Biochemist: The target is cytochrome c oxidase assembly factor 6 from Protostomia: MSKSVGPISGKADREKCWGARDNYWNCLSRHEEKLGKEKASEKCAELRKPYESFCSRTWVKHFDRRREYLKFRAKVESGENPLPEEKEFKISGYKPESS

The starting nanobody is: QVQLVESGGGLVQPGGSLRLSCAASGFTLSEYSSNWYRQVPGQGLEWVTSIFTGGSIEYADSVKGRFTVSRDNPKSTVSLQMNSLKPEDTGVYYCMALNEDNVPIHHWGQGTQVTVSS

Predicted structure:
């Protein structure tokens, strides 16, 4: 019996991709706060496999970017610094004050 | 050099409409997501809507069906059409551009006041 990894074209197929994405995202969210991004990614690696299997490569890239965007948005709304763990914000094309 | 400037705010009665504009300069707007946030009295910043570089649009549940965001990349402007306004929509509205490929690079405007009151 072949895997259900055919083209993402119907409602049921999209639900498999989104379900696997959500399982992976939930795992990352459970672990990132304690362990940080890199270690959480390692801990959730088993859930990334079905996510990459059910979702097209293009959709995986899209959803990975969307998750980073959504984390940024959540921090803005909470009043927290939305900077990445290890990286300072920089305004592209703008000359910053010494900060 | 990089700048976002909001305009179009004002005082309006409940049920009325306003159209906000956000003018971008110093960067290529089409390379960024365009976002509207508002600061509602007694609260922090609240996300309102986003239009992503690929053209997809998302709205907060509280504004769905009433607000419409649009972007004119050649004119480097983002617009927010706000219809059926409620007192709860009162706040300072900020536009923000976020680089989707290099989060967290972002630019913010200074905001425009919207007041919905009888």
């Amino acid at each position: 019996m072949s895997k259900s990894v055919g083209p993402i074209s119907g409602k049921a197929d999209r639900e498999k991709c989104w379900g696997a994405r959500d399982n992976y995202w939930n795992c990352l969210s459970r672990h990132e706060e304690k362990l940080g991004k890199e270690k959480a990614s390692e801990k959730c690696a088993e859930l990334r496999k079905p996510y990459e299997s059910f979702c097209s490569r293009t959709w995986v890239k899209h959803f990975d970017r969307r998750r980073e965007y959504l984390k940024f948005r959540a921090k803005v709304e909470s009043g927290e610094n939305p900077l990445p763990e290890e990286k300072e914000f920089k305004i592209s094309g703008y000359k910053p004050e010494s900060s | 050099q990089v700048q976002l400037v909001e305009s179009g705010g004002g005082l309006v009665q409940p049920g009325g409409s306003l159209r906000l504009s956000c003018a971008a300069s110093g960067f290529t707007l089409s390379e960024y997501s365009s976002n509207w946030y508002r600061q509602v009295p007694g609260q922090g910043l609240e996300w309102v809507t986003s239009i992503f570089t690929g053209g997809s649009i998302e709205y907060a549940d509280s504004v769905k069906g009433r607000f419409t965001v649009s972007r004119d990349n050649p004119k480097s402007t983002v617009s927010l059409q706000m219809n059926s306004l409620k007192p709860e929509d009162t706040g300072v509205y900020y536009c923000m551009a976020l680089n989707e490929d290099n989060v967290p690079i972002h630019h913010w405007g200074q905001g425009t006041q919207v007041t919905v009151s009888s």

Structural biologist: All structures and binding effects here are predictions, not experimental findings.

Biochemist: Numbering each chain sequentially, could the nanobody replacements E31D and P104S cost it some grip?

Structural biologist: No, the predicted grip tightens, so both stay. Position 31 in CDR1 makes no steady contact either way. In CDR3, Ser104 lies against target Leu83, where proline met Pro84, and the pose shifts. Neither replacement can be credited alone.

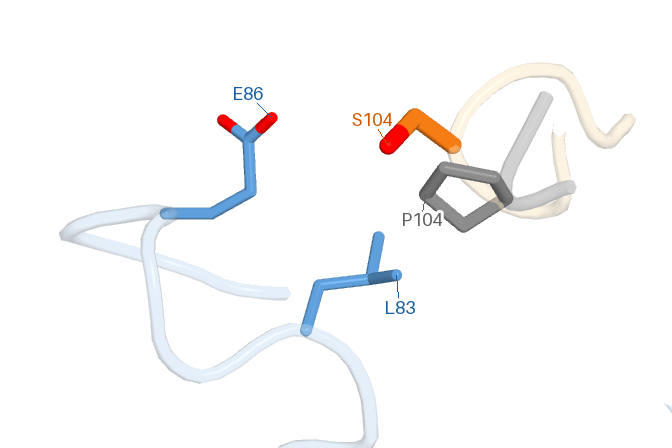
P104S near target Leu83 and Glu86, with the old binder overlaid on the new pose (old side chain gray, new orange, target blue). Each close-up shows one of several predicted models, with close polar atoms joined by dashes; the discussion ignores those that don't recur across predictions.

Biochemist: Is a variant with L98V and V103A worth synthesizing, judging by predicted affinity?

Structural biologist: No, it's predicted to bind worse. Both CDR3 side chains shrink: position 98 keeps target Tyr69 but loses Phe72, while 103 keeps Phe72 but loses Glu68. The shifted pose gains hydrogen bonds elsewhere, apparently too little compensation.

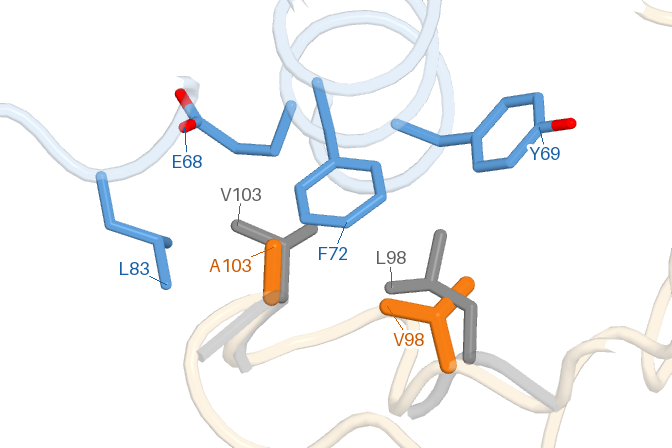
L98V and V103A beside target Glu68, Tyr69, Phe72 and Leu83.

Biochemist: Is binding preserved with S50K and L98V?

Structural biologist: No, it's predicted to fall sharply, and the complex cannot be placed reliably. Ser50 in CDR2 had hydrogen-bonded to target Tyr69. A long, positive lysine may fit poorly there, but valine is also suspect.

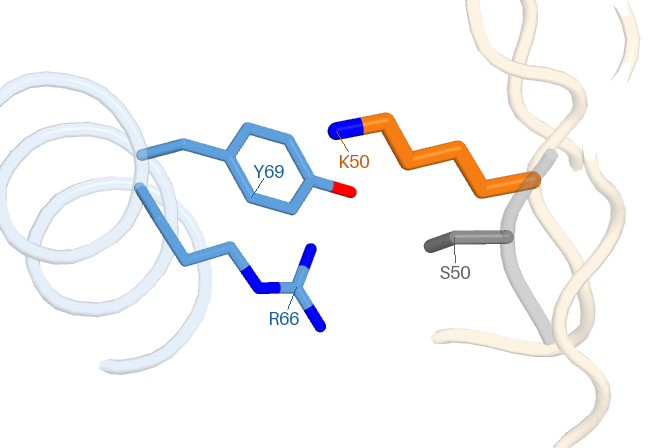
S50K near target Arg66 and Tyr69.

Biochemist: Could L98S with E100Y weaken the hold?

Structural biologist: Yes, drastically in the prediction, again without a trustworthy pose. The pair removes the leucine touching target Tyr69 and Phe72 and the CDR3 glutamate's salt bridge to target Arg65. Either loss could matter.

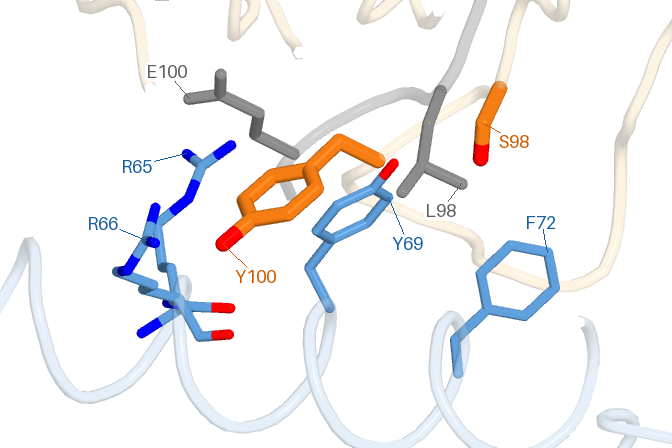
L98S and E100Y near target Arg65, Arg66, Tyr69 and Phe72.

Biochemist: Would F52Y with E100N be worth making?

Structural biologist: No, it's expected to bind far worse. In a shifted pose, Tyr52 in CDR2 keeps target Tyr69 and adds a hydrogen bond to Arg66. Neutral Asn100, however, only grazes target Arg65, and the lost salt bridge may outweigh that gain.

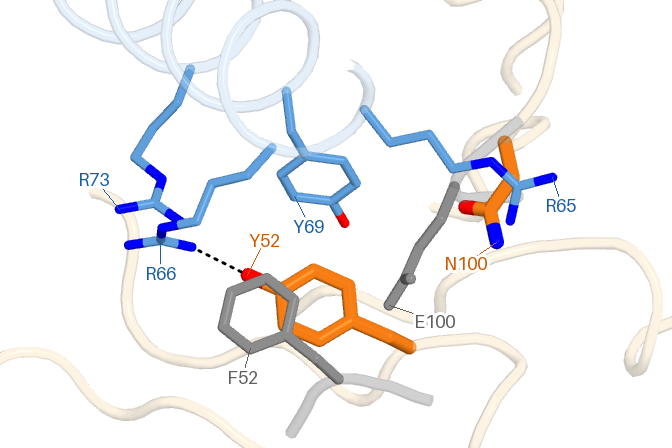
F52Y and E100N near target Arg65, Arg66, Tyr69 and Arg73.

Biochemist: Does binding survive L98Y and S104V?

Structural biologist: It's predicted to improve, and both join the best design so far. Tyr98 meets target Tyr69 and Phe72 as leucine did, now with an aromatic ring. Val104 trades target Leu83 for Pro84 and Lys87. The binder's Asn35 and Tyr37 gain hydrogen bonds to target Tyr69 while its Trp47 loses one, so the benefit may be spread around.

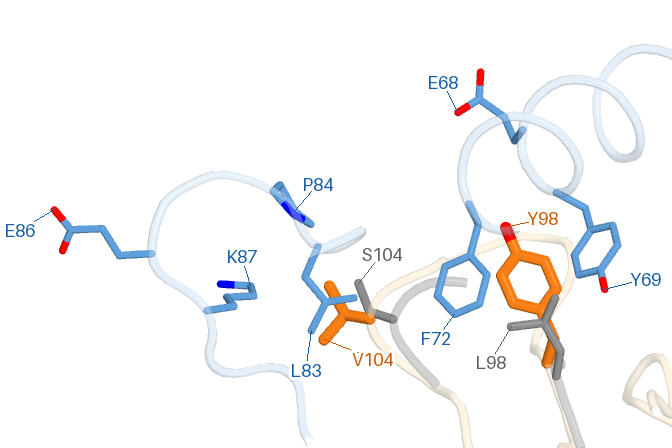
L98Y and S104V with target Tyr69, Phe72, Pro84 and Lys87.

Biochemist: Could F52I and V104T loosen the grip?

Structural biologist: Yes, the modelled grip loosens greatly. Phe52 touched target Arg66 and Tyr69, but isoleucine reaches only Arg66, and the binder's Ser56 loses its hydrogen bond to that arginine. Thr104 keeps valine's contacts, so I suspect the missing ring, though threonine's polarity could contribute.

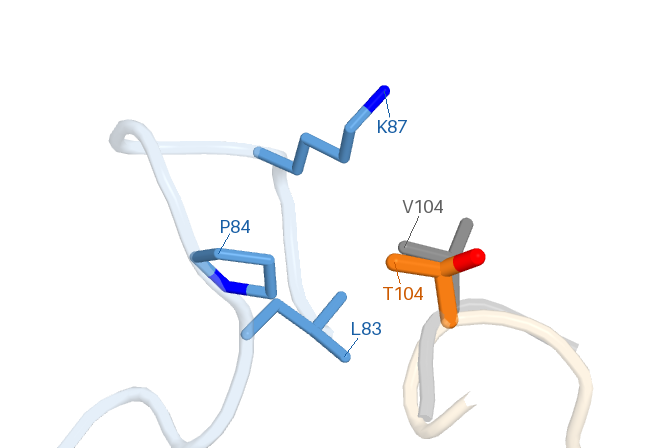
V104T beside target Leu83, Pro84 and Lys87.

Biochemist: Does F52R with Y98M merit synthesis?

Structural biologist: No, its predicted binding is much weaker. Arg52 still touches target Tyr69 but brings positive charge close to Arg66, probably causing repulsion. Met98 keeps both aromatic partners, yet the binder's Asn35 and Tyr37 lose their hydrogen bonds to target Tyr69.

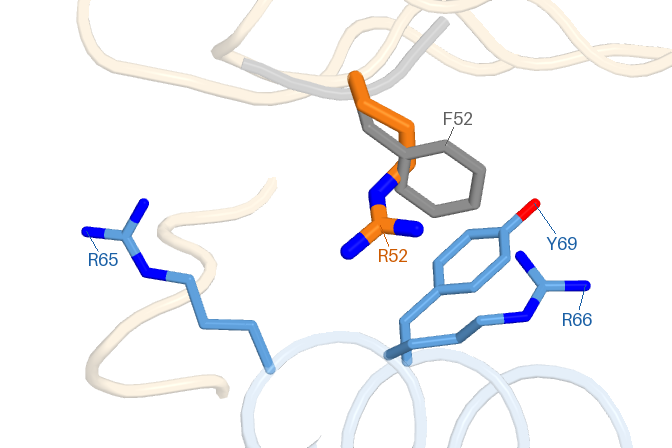
F52R near target Arg65, Arg66 and Tyr69.

Biochemist: Is binding preserved with N35H and V103Y?

Structural biologist: Preserved and improved, by prediction, so both carry forward. His35 in CDR1 touches and hydrogen-bonds to target Tyr69 as asparagine did, although the binder's Ser50 loses its bond there. The larger Tyr103 adds target Leu83 to Phe72 and Pro84. Wider nonpolar coverage plausibly helps, but its effect isn't isolated.

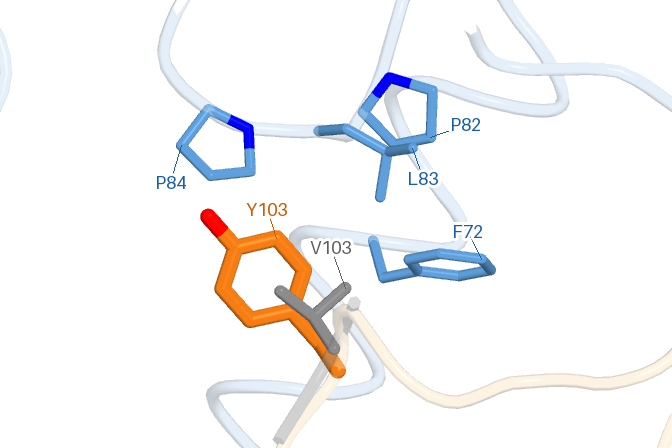
V103Y against target Phe72, Pro82, Leu83 and Pro84.

Biochemist: Could T53P and Y98F cost some grip?

Structural biologist: Yes, the computed grip loosens. Thr53 in CDR2 only brushed target Arg65, and proline makes no steady contact. Phe98 keeps the aromatic contacts and adds target Glu68, but lacks the hydroxyl with which Tyr98, in the best design so far, bonds to target Tyr69's backbone. The binder's Glu100 also loses its salt bridge.

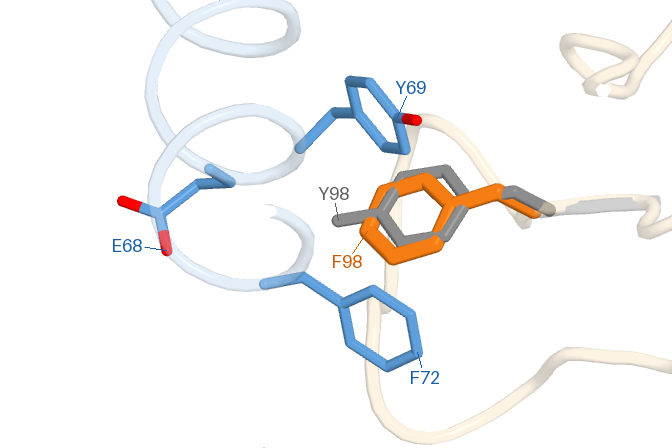
Y98F beside target Glu68, Tyr69 and Phe72.

Biochemist: Is Y98F worth making alongside Y103W?

Structural biologist: No, that variant is predicted to bind worse. The backbone hydrogen bond disappears again, and Trp103 gains target Pro82 while giving up Phe72. Two setbacks with Phe98 suggest the hydroxyl matters, though each includes another replacement.

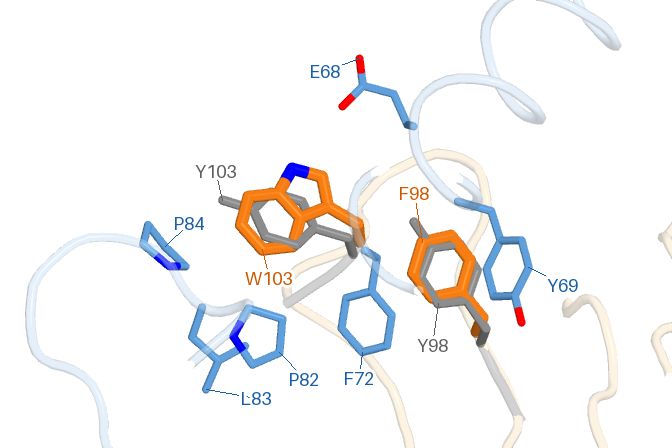
Y98F and Y103W near target Tyr69, Phe72, Pro82, Leu83 and Pro84.

Biochemist: Does binding hold up with F52V and Y103K?

Structural biologist: No, it's heavily reduced in the prediction. Val52 loses steady contact with the target. Lys103 forms a salt bridge with target Glu68 and keeps Leu83, but leaves Phe72 and Pro84. One charge pair seems a poor exchange for two rings.

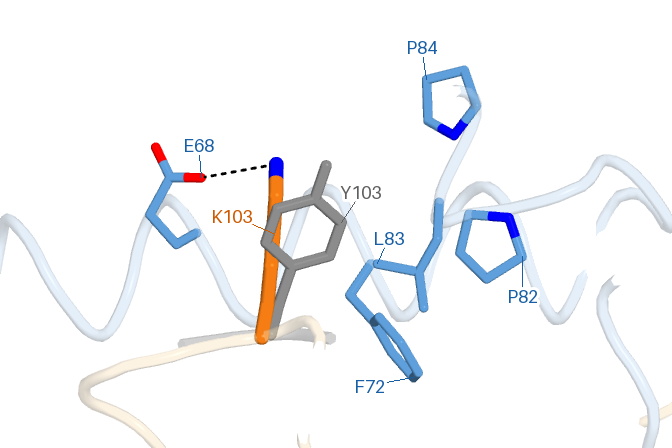
Y103K near target Glu68, Phe72, Leu83 and Pro84.

Biochemist: Could H35N with S50D weaken the hold?

Structural biologist: Yes, the predicted hold is far weaker. Asn35 keeps the hydrogen bond to target Tyr69 but loses the packing. Asp50 looks attractive, bonding to target Tyr69 and pairing with Arg73, where serine made little contact. Elsewhere, though, the binder's Glu100 loses target Arg65 and its Val104 loses Pro84, which may cost more.

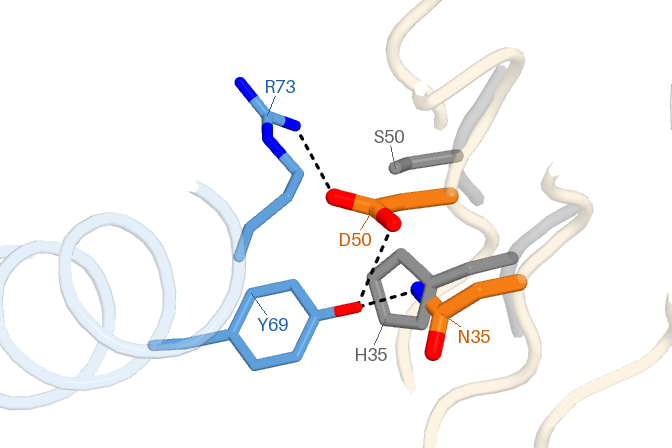
H35N and S50D near target Tyr69 and Arg73.

Biochemist: Should I synthesize S50P with G54A?

Structural biologist: No, it's expected to bind worse. Pro50, like serine, only skims target Tyr69, and Ala54 in CDR2 loses glycine's faint touch on target His62. The binder's Glu58 gains a salt bridge to target Arg73, but its His35 and Tyr37 stop hydrogen-bonding to Tyr69. Both replacements restrict the backbone, perhaps disturbing that network.

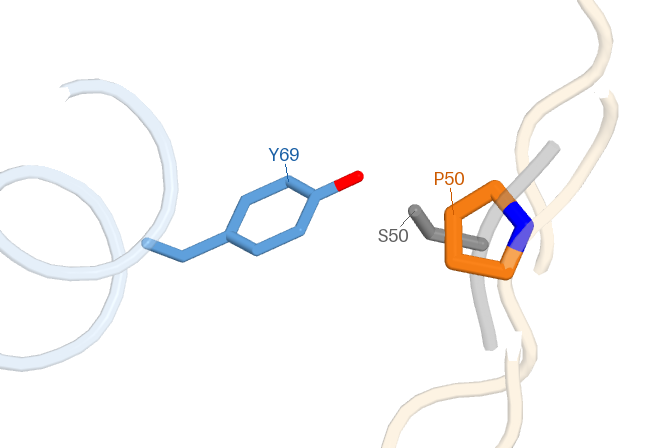
S50P beside target Tyr69.

Biochemist: Is binding preserved with H35Y and Y98N?

Structural biologist: No, modelled binding drops steeply. Tyr35 touches target Tyr69 without histidine's hydrogen bond. Small, polar Asn98 loses target Tyr69 and hardly reaches Phe72. New bonds from the binder's Ser50 and Glu58 to target Tyr69 apparently cannot compensate.

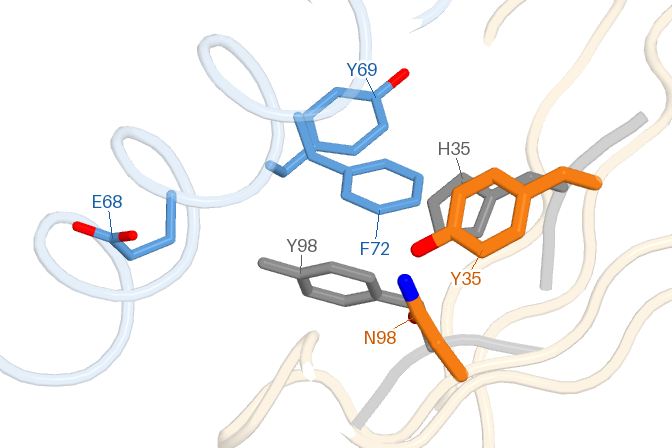
H35Y and Y98N near target Glu68, Tyr69 and Phe72.

Biochemist: Could F52L and Y103R cost the binder some grip?

Structural biologist: Yes, the predicted grip loosens. Leu52 loses target Tyr69 and only brushes His62 and Arg66. Arg103 keeps target Phe72 and pairs with Glu68, but approaches positive Lys71 and abandons Leu83 and Pro84. Lost packing and repulsion could both contribute.

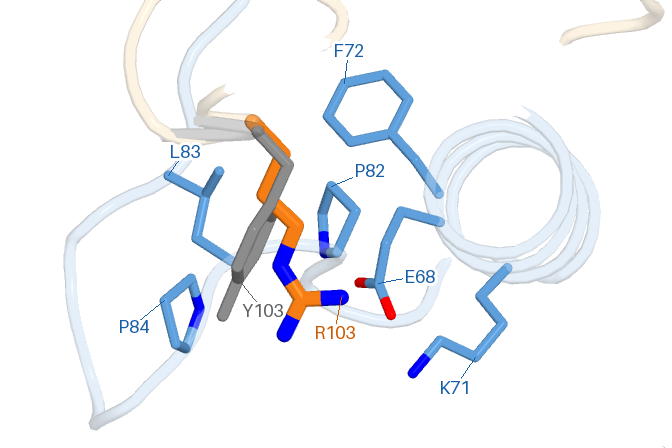
Y103R near target Glu68, Lys71, Phe72, Leu83 and Pro84.

Biochemist: Which design comes out best overall?

Structural biologist: The one carrying E31D, N35H, L98Y, V103Y and P104V, the last by way of serine. It has a confidently modelled interface and is predicted to bind far better than the start: QVQLVESGGGLVQPGGSLRLSCAASGFTLSDYSSHWYRQVPGQGLEWVTSIFTGGSIEYADSVKGRFTVSRDNPKSTVSLQMNSLKPEDTGVYYCMAYNEDNYVIHHWGQGTQVTVSS

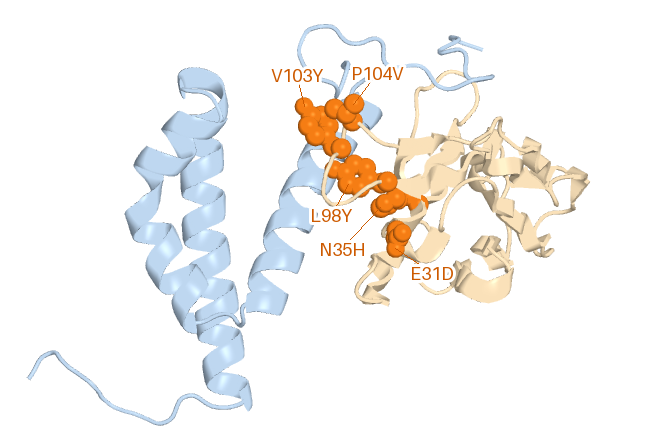
The final complex, target pale blue and binder pale orange, with side chains that differ from the start as orange spheres.

Biochemist: What does this target want from a binder?

Structural biologist: The predictions favor rings and hydrogen bonds around its helical Tyr69 and Phe72. The binder's His35 and Tyr37 bond to Tyr69, Phe52 lies against it and Arg66, and Tyr98 touches both target rings while bonding to the backbone. The binder's Tyr103 links target Phe72 to the loop at Leu83 and Pro84, with nonpolar Val104 alongside.

They also favor acidic partners for the target's arginines: the binder's Glu100 and Asp101 for Arg65, and Glu58 for Arg66. The binder's Leu45, Trp47, Met96, His106 and Trp108 add packing, though they remain unvaried.

On the binder, they argue against losing the rings at 52 and 98, positive charge at 50, 52 or 103, removing the acid at 100, and replacing Ser50 with aspartate or proline. Since replacements come in pairs, these preferences are inferences, but a new salt bridge repeatedly fails to rescue a design that gives up established contacts.